Shaping an antibody against a sugar ABC transporter permease

The starting design is an antibody Fv, a paired VH and VL, that sits on a mostly helical face of a sugar ABC transporter permease from Cyanophyceae. All structures and binding effects described here are computed predictions, and none has been measured.

Target sequence, possibly one domain of the protein: MTQQANFEITIAIQDADLDNDELQEETQNLREQLEESEIVESADLVAVNQAPVGSKAFGGFILGLLNAKVNPVNIKKLMGFLGDRLGNKQIELTLNTPDGREINLKASSREEFEFAFQKAQEWAKSNSTIEEKTNTDG

Starting design: VH: DVKLQESGGGSVKLGGSLKLSCVVSGFSFKSSDMSWVRQTPEKRLELVAVISYSGGYTYYPDNVKGRFTISRDNAENTLYLQMSSLKSEDTALYYCARSGWFDPIFDYWGQGTSVTVSS VL: DIQLTQSPASLAVSLGQRATISCRASQSVDAFGVSDLHWYQHKPGQPPKLLIKYASTLVSGVPARFSGSGSGTDFTLNIHPVEEEDTATYYCQHSLSKPVTFGGGTKLEIK

Predicted starting complex, target first:
Amino acid sequence: MTQQANFEITIAIQDADLDNDELQEETQNLREQLEESEIVESADLVAVNQAPVGSKAFGGFILGLLNAKVNPVNIKKLMGFLGDRLGNKQIELTLNTPDGREINLKASSREEFEFAFQKAQEWAKSNSTIEEKTNTDG
Amino acid sequence: DVKLQESGGGSVKLGGSLKLSCVVSGFSFKSSDMSWVRQTPEKRLELVAVISYSGGYTYYPDNVKGRFTISRDNAENTLYLQMSSLKSEDTALYYCARSGWFDPIFDYWGQGTSVTVSS
Amino acid sequence: DIQLTQSPASLAVSLGQRATISCRASQSVDAFGVSDLHWYQHKPGQPPKLLIKYASTLVSGVPARFSGSGSGTDFTLNIHPVEEEDTATYYCQHSLSKPVTFGGGTKLEIK
Repeated sequence: MTQQANFEITIAIQDADLDNDELQEETQNLREQLEESEIVESADLVAVNQAPVGSKAFGGFILGLLNAKVNPVNIKKLMGFLGDRLGNKQIELTLNTPDGREINLKASSREEFEFAFQKAQEWAKSNSTIEEKTNTDG
Repeated sequence: DVKLQESGGGSVKLGGSLKLSCVVSGFSFKSSDMSWVRQTPEKRLELVAVISYSGGYTYYPDNVKGRFTISRDNAENTLYLQMSSLKSEDTALYYCARSGWFDPIFDYWGQGTSVTVSS
Repeated sequence: DIQLTQSPASLAVSLGQRATISCRASQSVDAFGVSDLHWYQHKPGQPPKLLIKYASTLVSGVPARFSGSGSGTDFTLNIHPVEEEDTATYYCQHSLSKPVTFGGGTKLEIK
């Protein structure tokens, strides 16, 4: 269980009710809470020189963006933690599996986030148990 | 100290209705997803309902869907289960439990409240 | 729905010996490289108690004589050495997808 390679998760947060200062402060608070928890192996702001084209920057870092490494055993805990912390913020997650696969989740409420993650779990299950698909996709 | 205390169980006729309550203390109720789980007379454990922390999402297995309604009052730290159109197979000990929406593992349970459905 | 089948339905074990309880799932309960299979102890007159989560992770406060193993579809709970207080019914439960389901239970008695 603990021998599985970590997922890399990019967490992008937007909040129409916050200005850039407030949003980046909330993002830094989230990073610190993740670092204090045992949920992630690491959580970091993403420097501007590593940014995709068109990203907004604040203080040398991409606005509202965290990169986390998480042991697979803690992925569901991380999703609950994010749901608890992010309220009505718009969230985009990119999950990178150790074998190089990628899935993107978008949500603008905790409830949408929970539903989107259920879909990602079904995606991960399908890739783990290929014989199950041949029974239903006919 | 974590405490979940169920109430509202009793005897009820076929087709009747009953409302269960569960008062919670010792953890942040308003931040926790919650469930009802029941134990049948045959000692089987079955999920009855799940509710997200805000009450915005609910889930029901097919055998109770449309007949049972889970709800919560976060100001009163209370979880509810409204049961209607009761059948004999609904006879069980009903537990209030803390669980995750994403990962329903039941780490805190109440003592349970008994529901008997009779003709 | 995923069905969990426990065996045996009951067993009697002498004090100090090993009790072994099996749980088999109708399909894999693995996702993200993690087995979403958990074990509970249920003593009459008490609520169920979570013992082991994710197949093998012992919950804080549970004695080290409890252990779990397995992956995919086949899982085992071991109790060694068995003590008098272990008289209970034990349930496995998966949390891979809703509805989460429980095994039928295994009643353990101490001789």

Numbering runs sequentially along each chain, without an antibody scheme. Binder residues are marked VH or VL, and unmarked residues belong to the target.

VH Phe102, in CDR-H3, rests against the helical stretches around Met79 and Phe117. VL Phe32, in CDR-L1, occupies a largely hydrophobic patch near Phe7, Ile75 and Ala120. VH Asp103 and VL Asp36 both form salt bridges with Lys76. Each variant is made from, and compared with, the best design so far, called the reference.

Problem: VH Phe102 touches Met79, Gly80, Phe113, Glu114 and Phe117. What happens on changing VH phenylalanine 102 to valine?

Solution: Predicted binding is weaker, and the reference stays. The variant cannot be placed reliably on the target. Valine is probably too short to cover the surface that the ring spans.

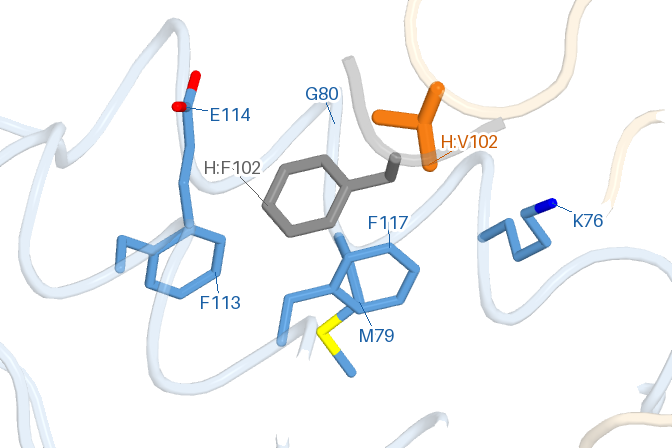
VH phenylalanine 102 (gray) to valine (orange), with target residues Lys76, Met79, Gly80, Phe113, Glu114 and Phe117 in blue. The close-ups each come from a single predicted structure, whose polar contacts are dashed; the description keeps to bonds found in a majority of the models.

Problem: VH Asp33, in CDR-H1, has no consistent contact with the target. What does changing VH aspartate 33 to tryptophan do?

Solution: It weakens predicted binding and is dropped. No dependable binding arrangement emerges, so contacts cannot explain the loss.

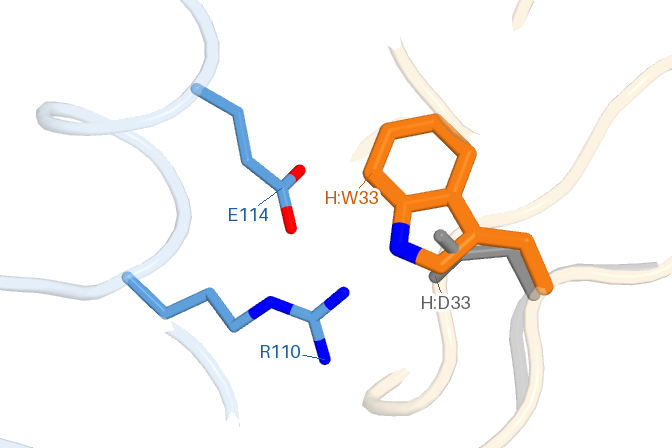
VH aspartate 33 to tryptophan, overlaid on the reference pose, with target Arg110 and Glu114.

Problem: VL Asp30, in CDR-L1, only grazes Lys125. How does the design fare on changing VL aspartate 30 to glutamine?

Solution: Predicted binding is stronger, and this variant becomes the reference. The glutamine hydrogen-bonds to Glu131. Elsewhere, VL Lys98 gains a salt bridge with Glu114, while VL Tyr54 stops resting on Val73. A longer, neutral amide plausibly suits an acidic neighbor that aspartate would repel.

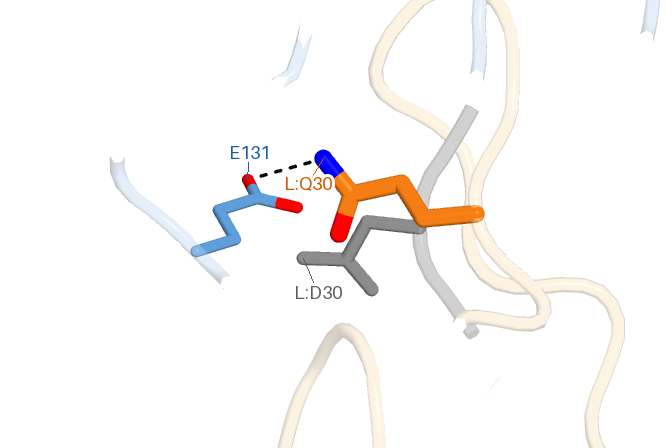
VL aspartate 30 to glutamine, with target Glu131.

Problem: VL Phe32 now lies among Phe7, Ile75, Ile103, Phe117, Ala120, Gln121 and Ala124. What follows from changing VL phenylalanine 32 to tryptophan?

Solution: The variant is predicted to bind more strongly and takes over as the reference. Tryptophan keeps those neighbors, reaches Leu95 and hydrogen-bonds to Gln121. The pose shifts, bringing VL Ala31 against Ala124 and Lys125, and VH Phe102 against Lys76. VH Tyr57 leaves Glu111, and the VL Lys98 salt bridge disappears. The larger ring likely fills the hydrophobic patch better while supplying a hydrogen bond donor that phenylalanine lacks.

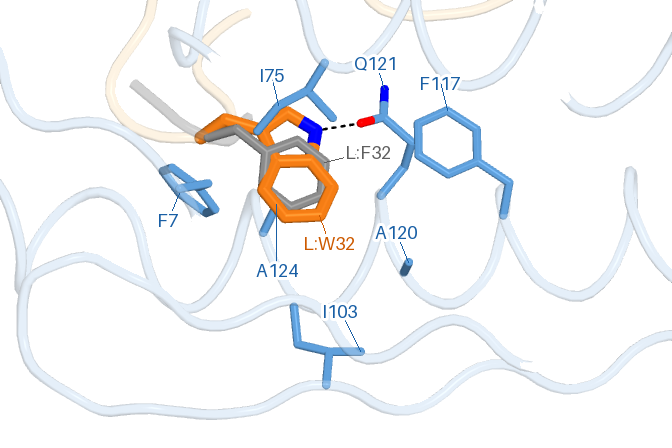
VL phenylalanine 32 to tryptophan, with target Phe7, Ile75, Ile103, Phe117, Ala120, Gln121 and Ala124.

Problem: In this reference, VL Gln30 leans on Ser128. What about changing VL glutamine 30 to threonine?

Solution: Predicted binding is much weaker, so glutamine stays. The variant has no trustworthy placement. Since threonine is also neutral, the earlier gain probably involves more than removing a charge, perhaps glutamine's reach and flexibility.

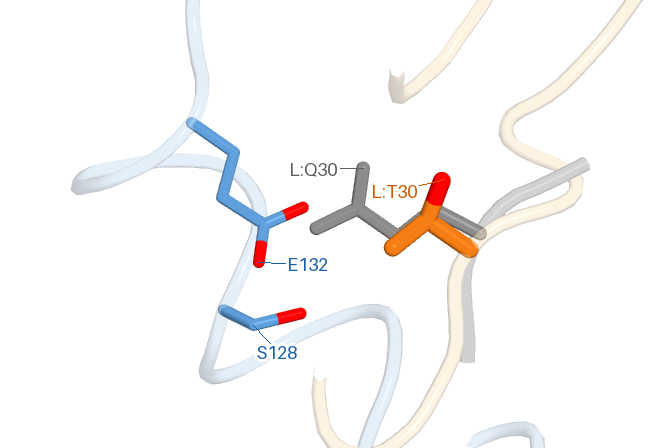
VL glutamine 30 to threonine, with target Ser128 and Glu132.

Problem: VL Trp32 contacts the patch around Phe7, Ile75 and Leu95, and hydrogen-bonds to Gln121. What is the effect of changing VL tryptophan 32 to valine?

Solution: Far weaker predicted binding rules this variant out. Its position on the target is uncertain, but valine offers neither a broad ring nor a side-chain donor, which fits the idea that this patch needs filling.

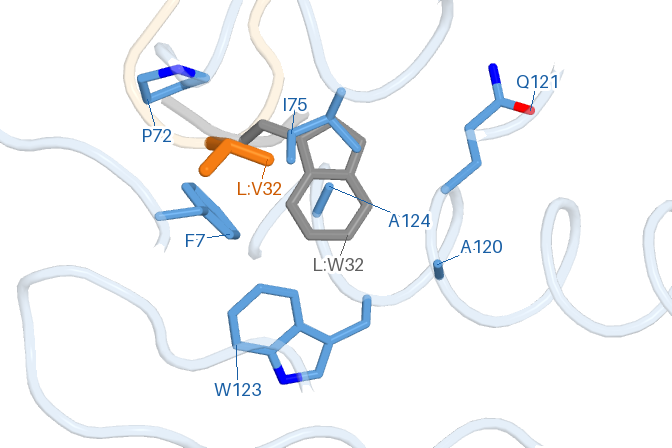
VL tryptophan 32 to valine, with target Phe7, Pro72, Ile75, Ala120, Gln121, Trp123 and Ala124.

Problem: VH Tyr57, in CDR-H2, lies against Arg110. How does changing VH tyrosine 57 to isoleucine turn out?

Solution: Binding is predicted to be weaker, and tyrosine remains. Isoleucine still touches Arg110, so the contacts leave the difference unexplained. A flat aromatic ring may simply pair better with arginine.

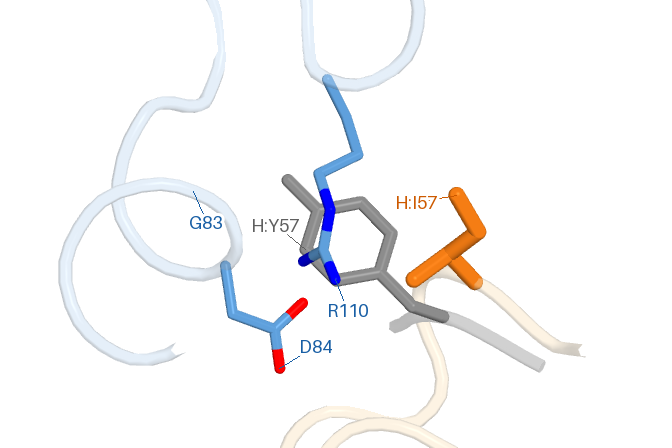
VH tyrosine 57 to isoleucine, with target Gly83, Asp84 and Arg110.

Problem: VH Trp101, in CDR-H3, both touches and hydrogen-bonds to Glu114. What comes of changing VH tryptophan 101 to tyrosine?

Solution: Stronger predicted binding makes this the new reference. Tyrosine preserves both interactions with Glu114. VH Tyr57 gains a hydrogen bond to the Arg110 backbone, although VL Trp32 loses touch with Ile103 and Phe117. The smaller ring may let the neighboring loop settle more favorably.

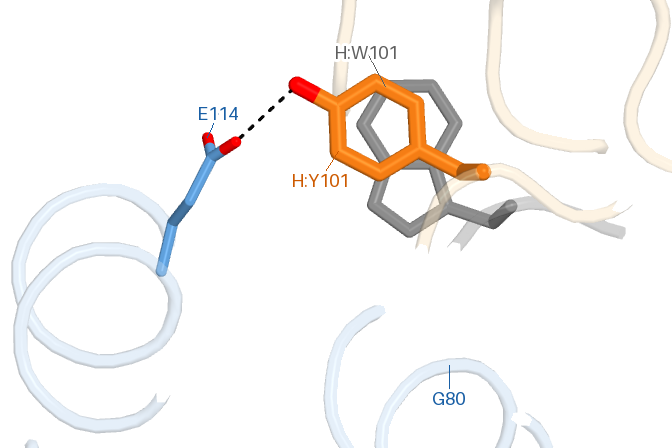
VH tryptophan 101 to tyrosine, with target Gly80 and Glu114.

Problem: VH Tyr53, in CDR-H2, rests on Asp84. What happens on changing VH tyrosine 53 to glycine?

Solution: Predicted binding grows stronger, and the change is carried forward. The glycine backbone hydrogen-bonds to Asp84, and VL Trp32 regains Phe117. Removing the ring probably lets the loop approach the carboxylate, a natural partner for backbone NH groups.

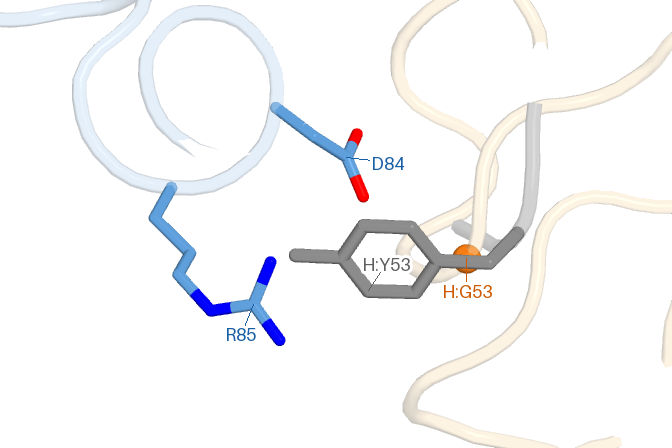
VH tyrosine 53 to glycine, with target Asp84 and Arg85.

Problem: VH Phe102 now meets Lys76, Met79, Gly80, Phe113, Glu114 and Phe117. What does changing VH phenylalanine 102 to leucine do?

Solution: The result is weaker predicted binding, so the reference holds. Leucine loses Phe113 and Glu114 while keeping the rest, and VL Trp32 slips off Phe117. Together with the valine variant, this suggests that the site needs the ring's extent as well as its hydrophobicity.

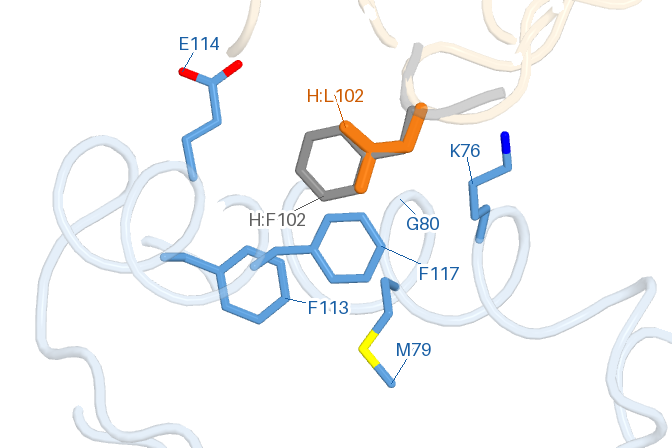
VH phenylalanine 102 to leucine, with target Lys76, Met79, Gly80, Phe113, Glu114 and Phe117.

Problem: VH Tyr101 sits against Glu114 and hydrogen-bonds to it. How does the design respond to changing VH tyrosine 101 to serine?

Solution: It is predicted to bind much more weakly, and tyrosine is retained. Serine hydrogen-bonds to Arg110 instead, and the pose moves. VL Trp32 picks up Thr97 and VL Lys98 pairs with Glu114, but VH Ser52, VH Gly53 and VH Ser54 all lose hydrogen bonds to Asp84. An aromatic residue long enough to reach Glu114 seems to help hold CDR-H2 in position.

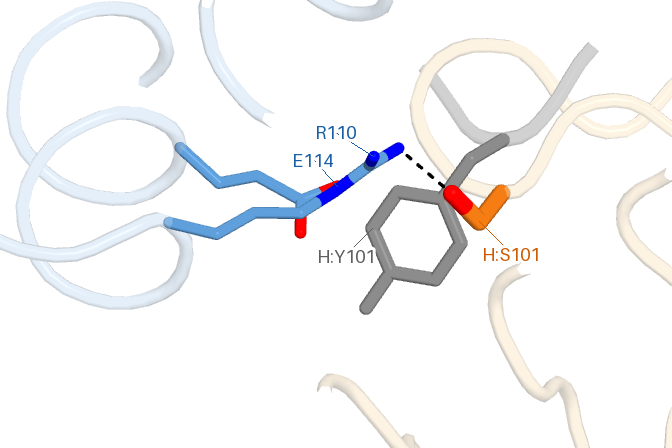
VH tyrosine 101 to serine, with target Arg110 and Glu114.

Problem: VL Val34, in CDR-L1, touches Pro72 and Val73. What about changing VL valine 34 to proline?

Solution: Predicted binding is about the same, and the reference keeps valine. Proline contacts only Val73, and VL Tyr54 loses its hydrogen bond to the Val73 backbone. The lost contacts may contribute little, or proline's rigidity may compensate.

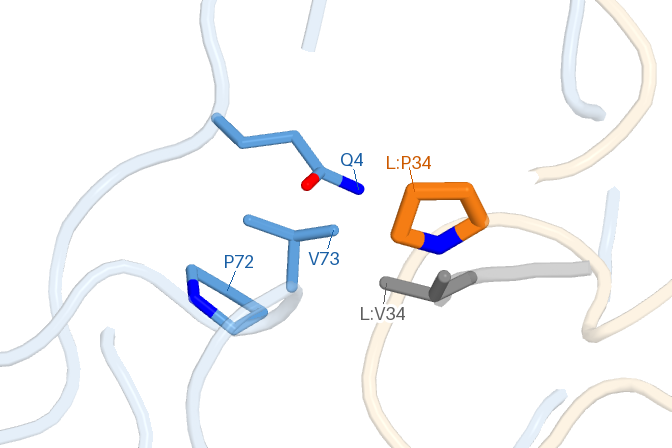
VL valine 34 to proline, with target Gln4, Pro72 and Val73.

Problem: VL Ser95, in CDR-L3, hydrogen-bonds to Lys76 through its own backbone. What follows from changing VL serine 95 to alanine?

Solution: With predicted binding essentially unchanged, serine stays. Alanine makes the same backbone bond, which suggests that the hydroxyl is dispensable.

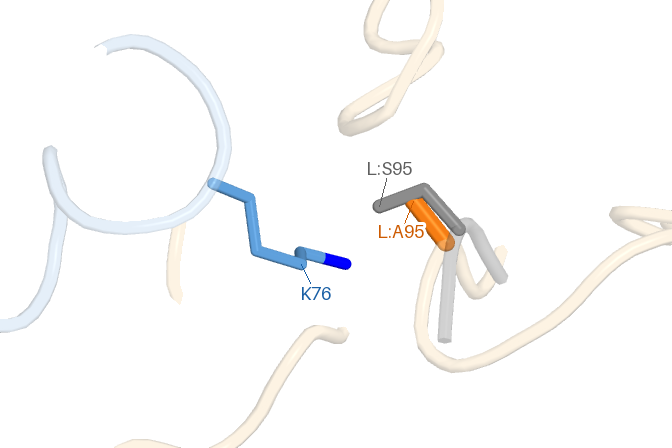
VL serine 95 to alanine, with target Lys76.

Problem: Starting again from that backbone bond to Lys76, what is the effect of changing VL serine 95 to glutamine?

Solution: Predicted binding stays roughly level, and the change is not adopted. Glutamine keeps the bond and also lies against Lys76. Meanwhile, VH Asp103 loses its salt bridge with Lys76 and comes to touch Lys77, so the gains and losses may cancel.

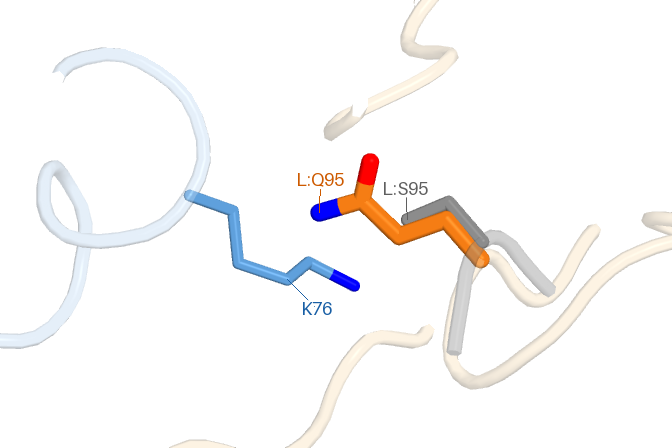
VL serine 95 to glutamine, with target Lys76.

Problem: VL Gly33, in CDR-L1, just brushes Gln4. What comes of changing VL glycine 33 to threonine?

Solution: Predicted binding becomes far weaker, and glycine is kept. Threonine makes only glancing contact with Pro72. VL Trp32 loses its hydrogen bond to Gln121, VL Ala31 leaves Ala124, and VL Leu96 leaves Lys125. A branched side chain likely disturbs the loop shape that seats the tryptophan.

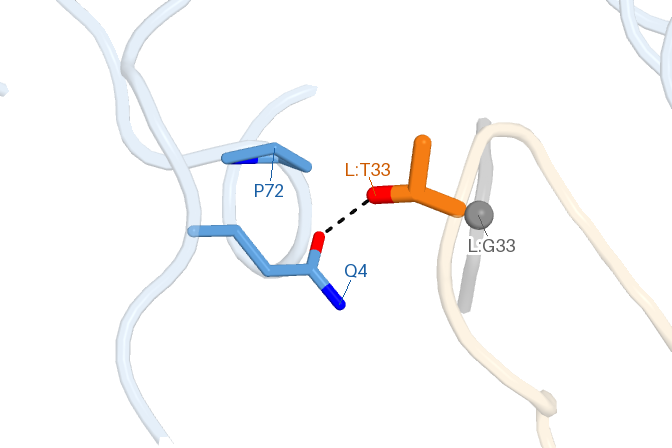
VL glycine 33 to threonine, with target Gln4 and Pro72.

The best design overall combines VL aspartate 30 to glutamine, VL phenylalanine 32 to tryptophan, VH tryptophan 101 to tyrosine and VH tyrosine 53 to glycine. Its predicted binding is far stronger than that of the starting design, and its interface is modelled with confidence.

Final design: VH: DVKLQESGGGSVKLGGSLKLSCVVSGFSFKSSDMSWVRQTPEKRLELVAVISGSGGYTYYPDNVKGRFTISRDNAENTLYLQMSSLKSEDTALYYCARSGYFDPIFDYWGQGTSVTVSS VL: DIQLTQSPASLAVSLGQRATISCRASQSVQAWGVSDLHWYQHKPGQPPKLLIKYASTLVSGVPARFSGSGSGTDFTLNIHPVEEEDTATYYCQHSLSKPVTFGGGTKLEIK

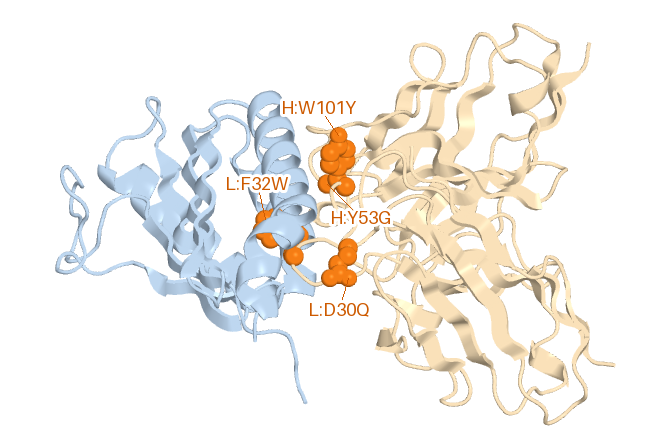
The final complex, with the target in pale blue, the binder in pale orange and the side chains that differ from the start as orange spheres.

Against this target, the predictions favor an interface carried by aromatic rings. They prefer tryptophan at VL 32 for the hydrophobic patch beside Gln121, phenylalanine at VH 102 between Met79 and Phe117, tyrosine at VH 101 for Glu114, and tyrosine at VH 57 against Arg110. Size needs matching to each site, since tryptophan beats a smaller ring at VL 32 but loses to one at VH 101.

Around these rings, they favor glycine at VH 53, whose backbone joins the flanking serines in engaging Asp84, and a long, neutral glutamine at VL 30. The best design also retains the salt bridges from VH Asp103 and VL Asp36 to Lys76, although no variant replaces either residue. There is some freedom at VL 95, which bonds through its backbone, and at VL 34, which accepts proline. The changes to avoid are smaller, nonaromatic side chains at the ring positions, tryptophan at VH 33, and threonine in place of VL Gln30 or VL Gly33.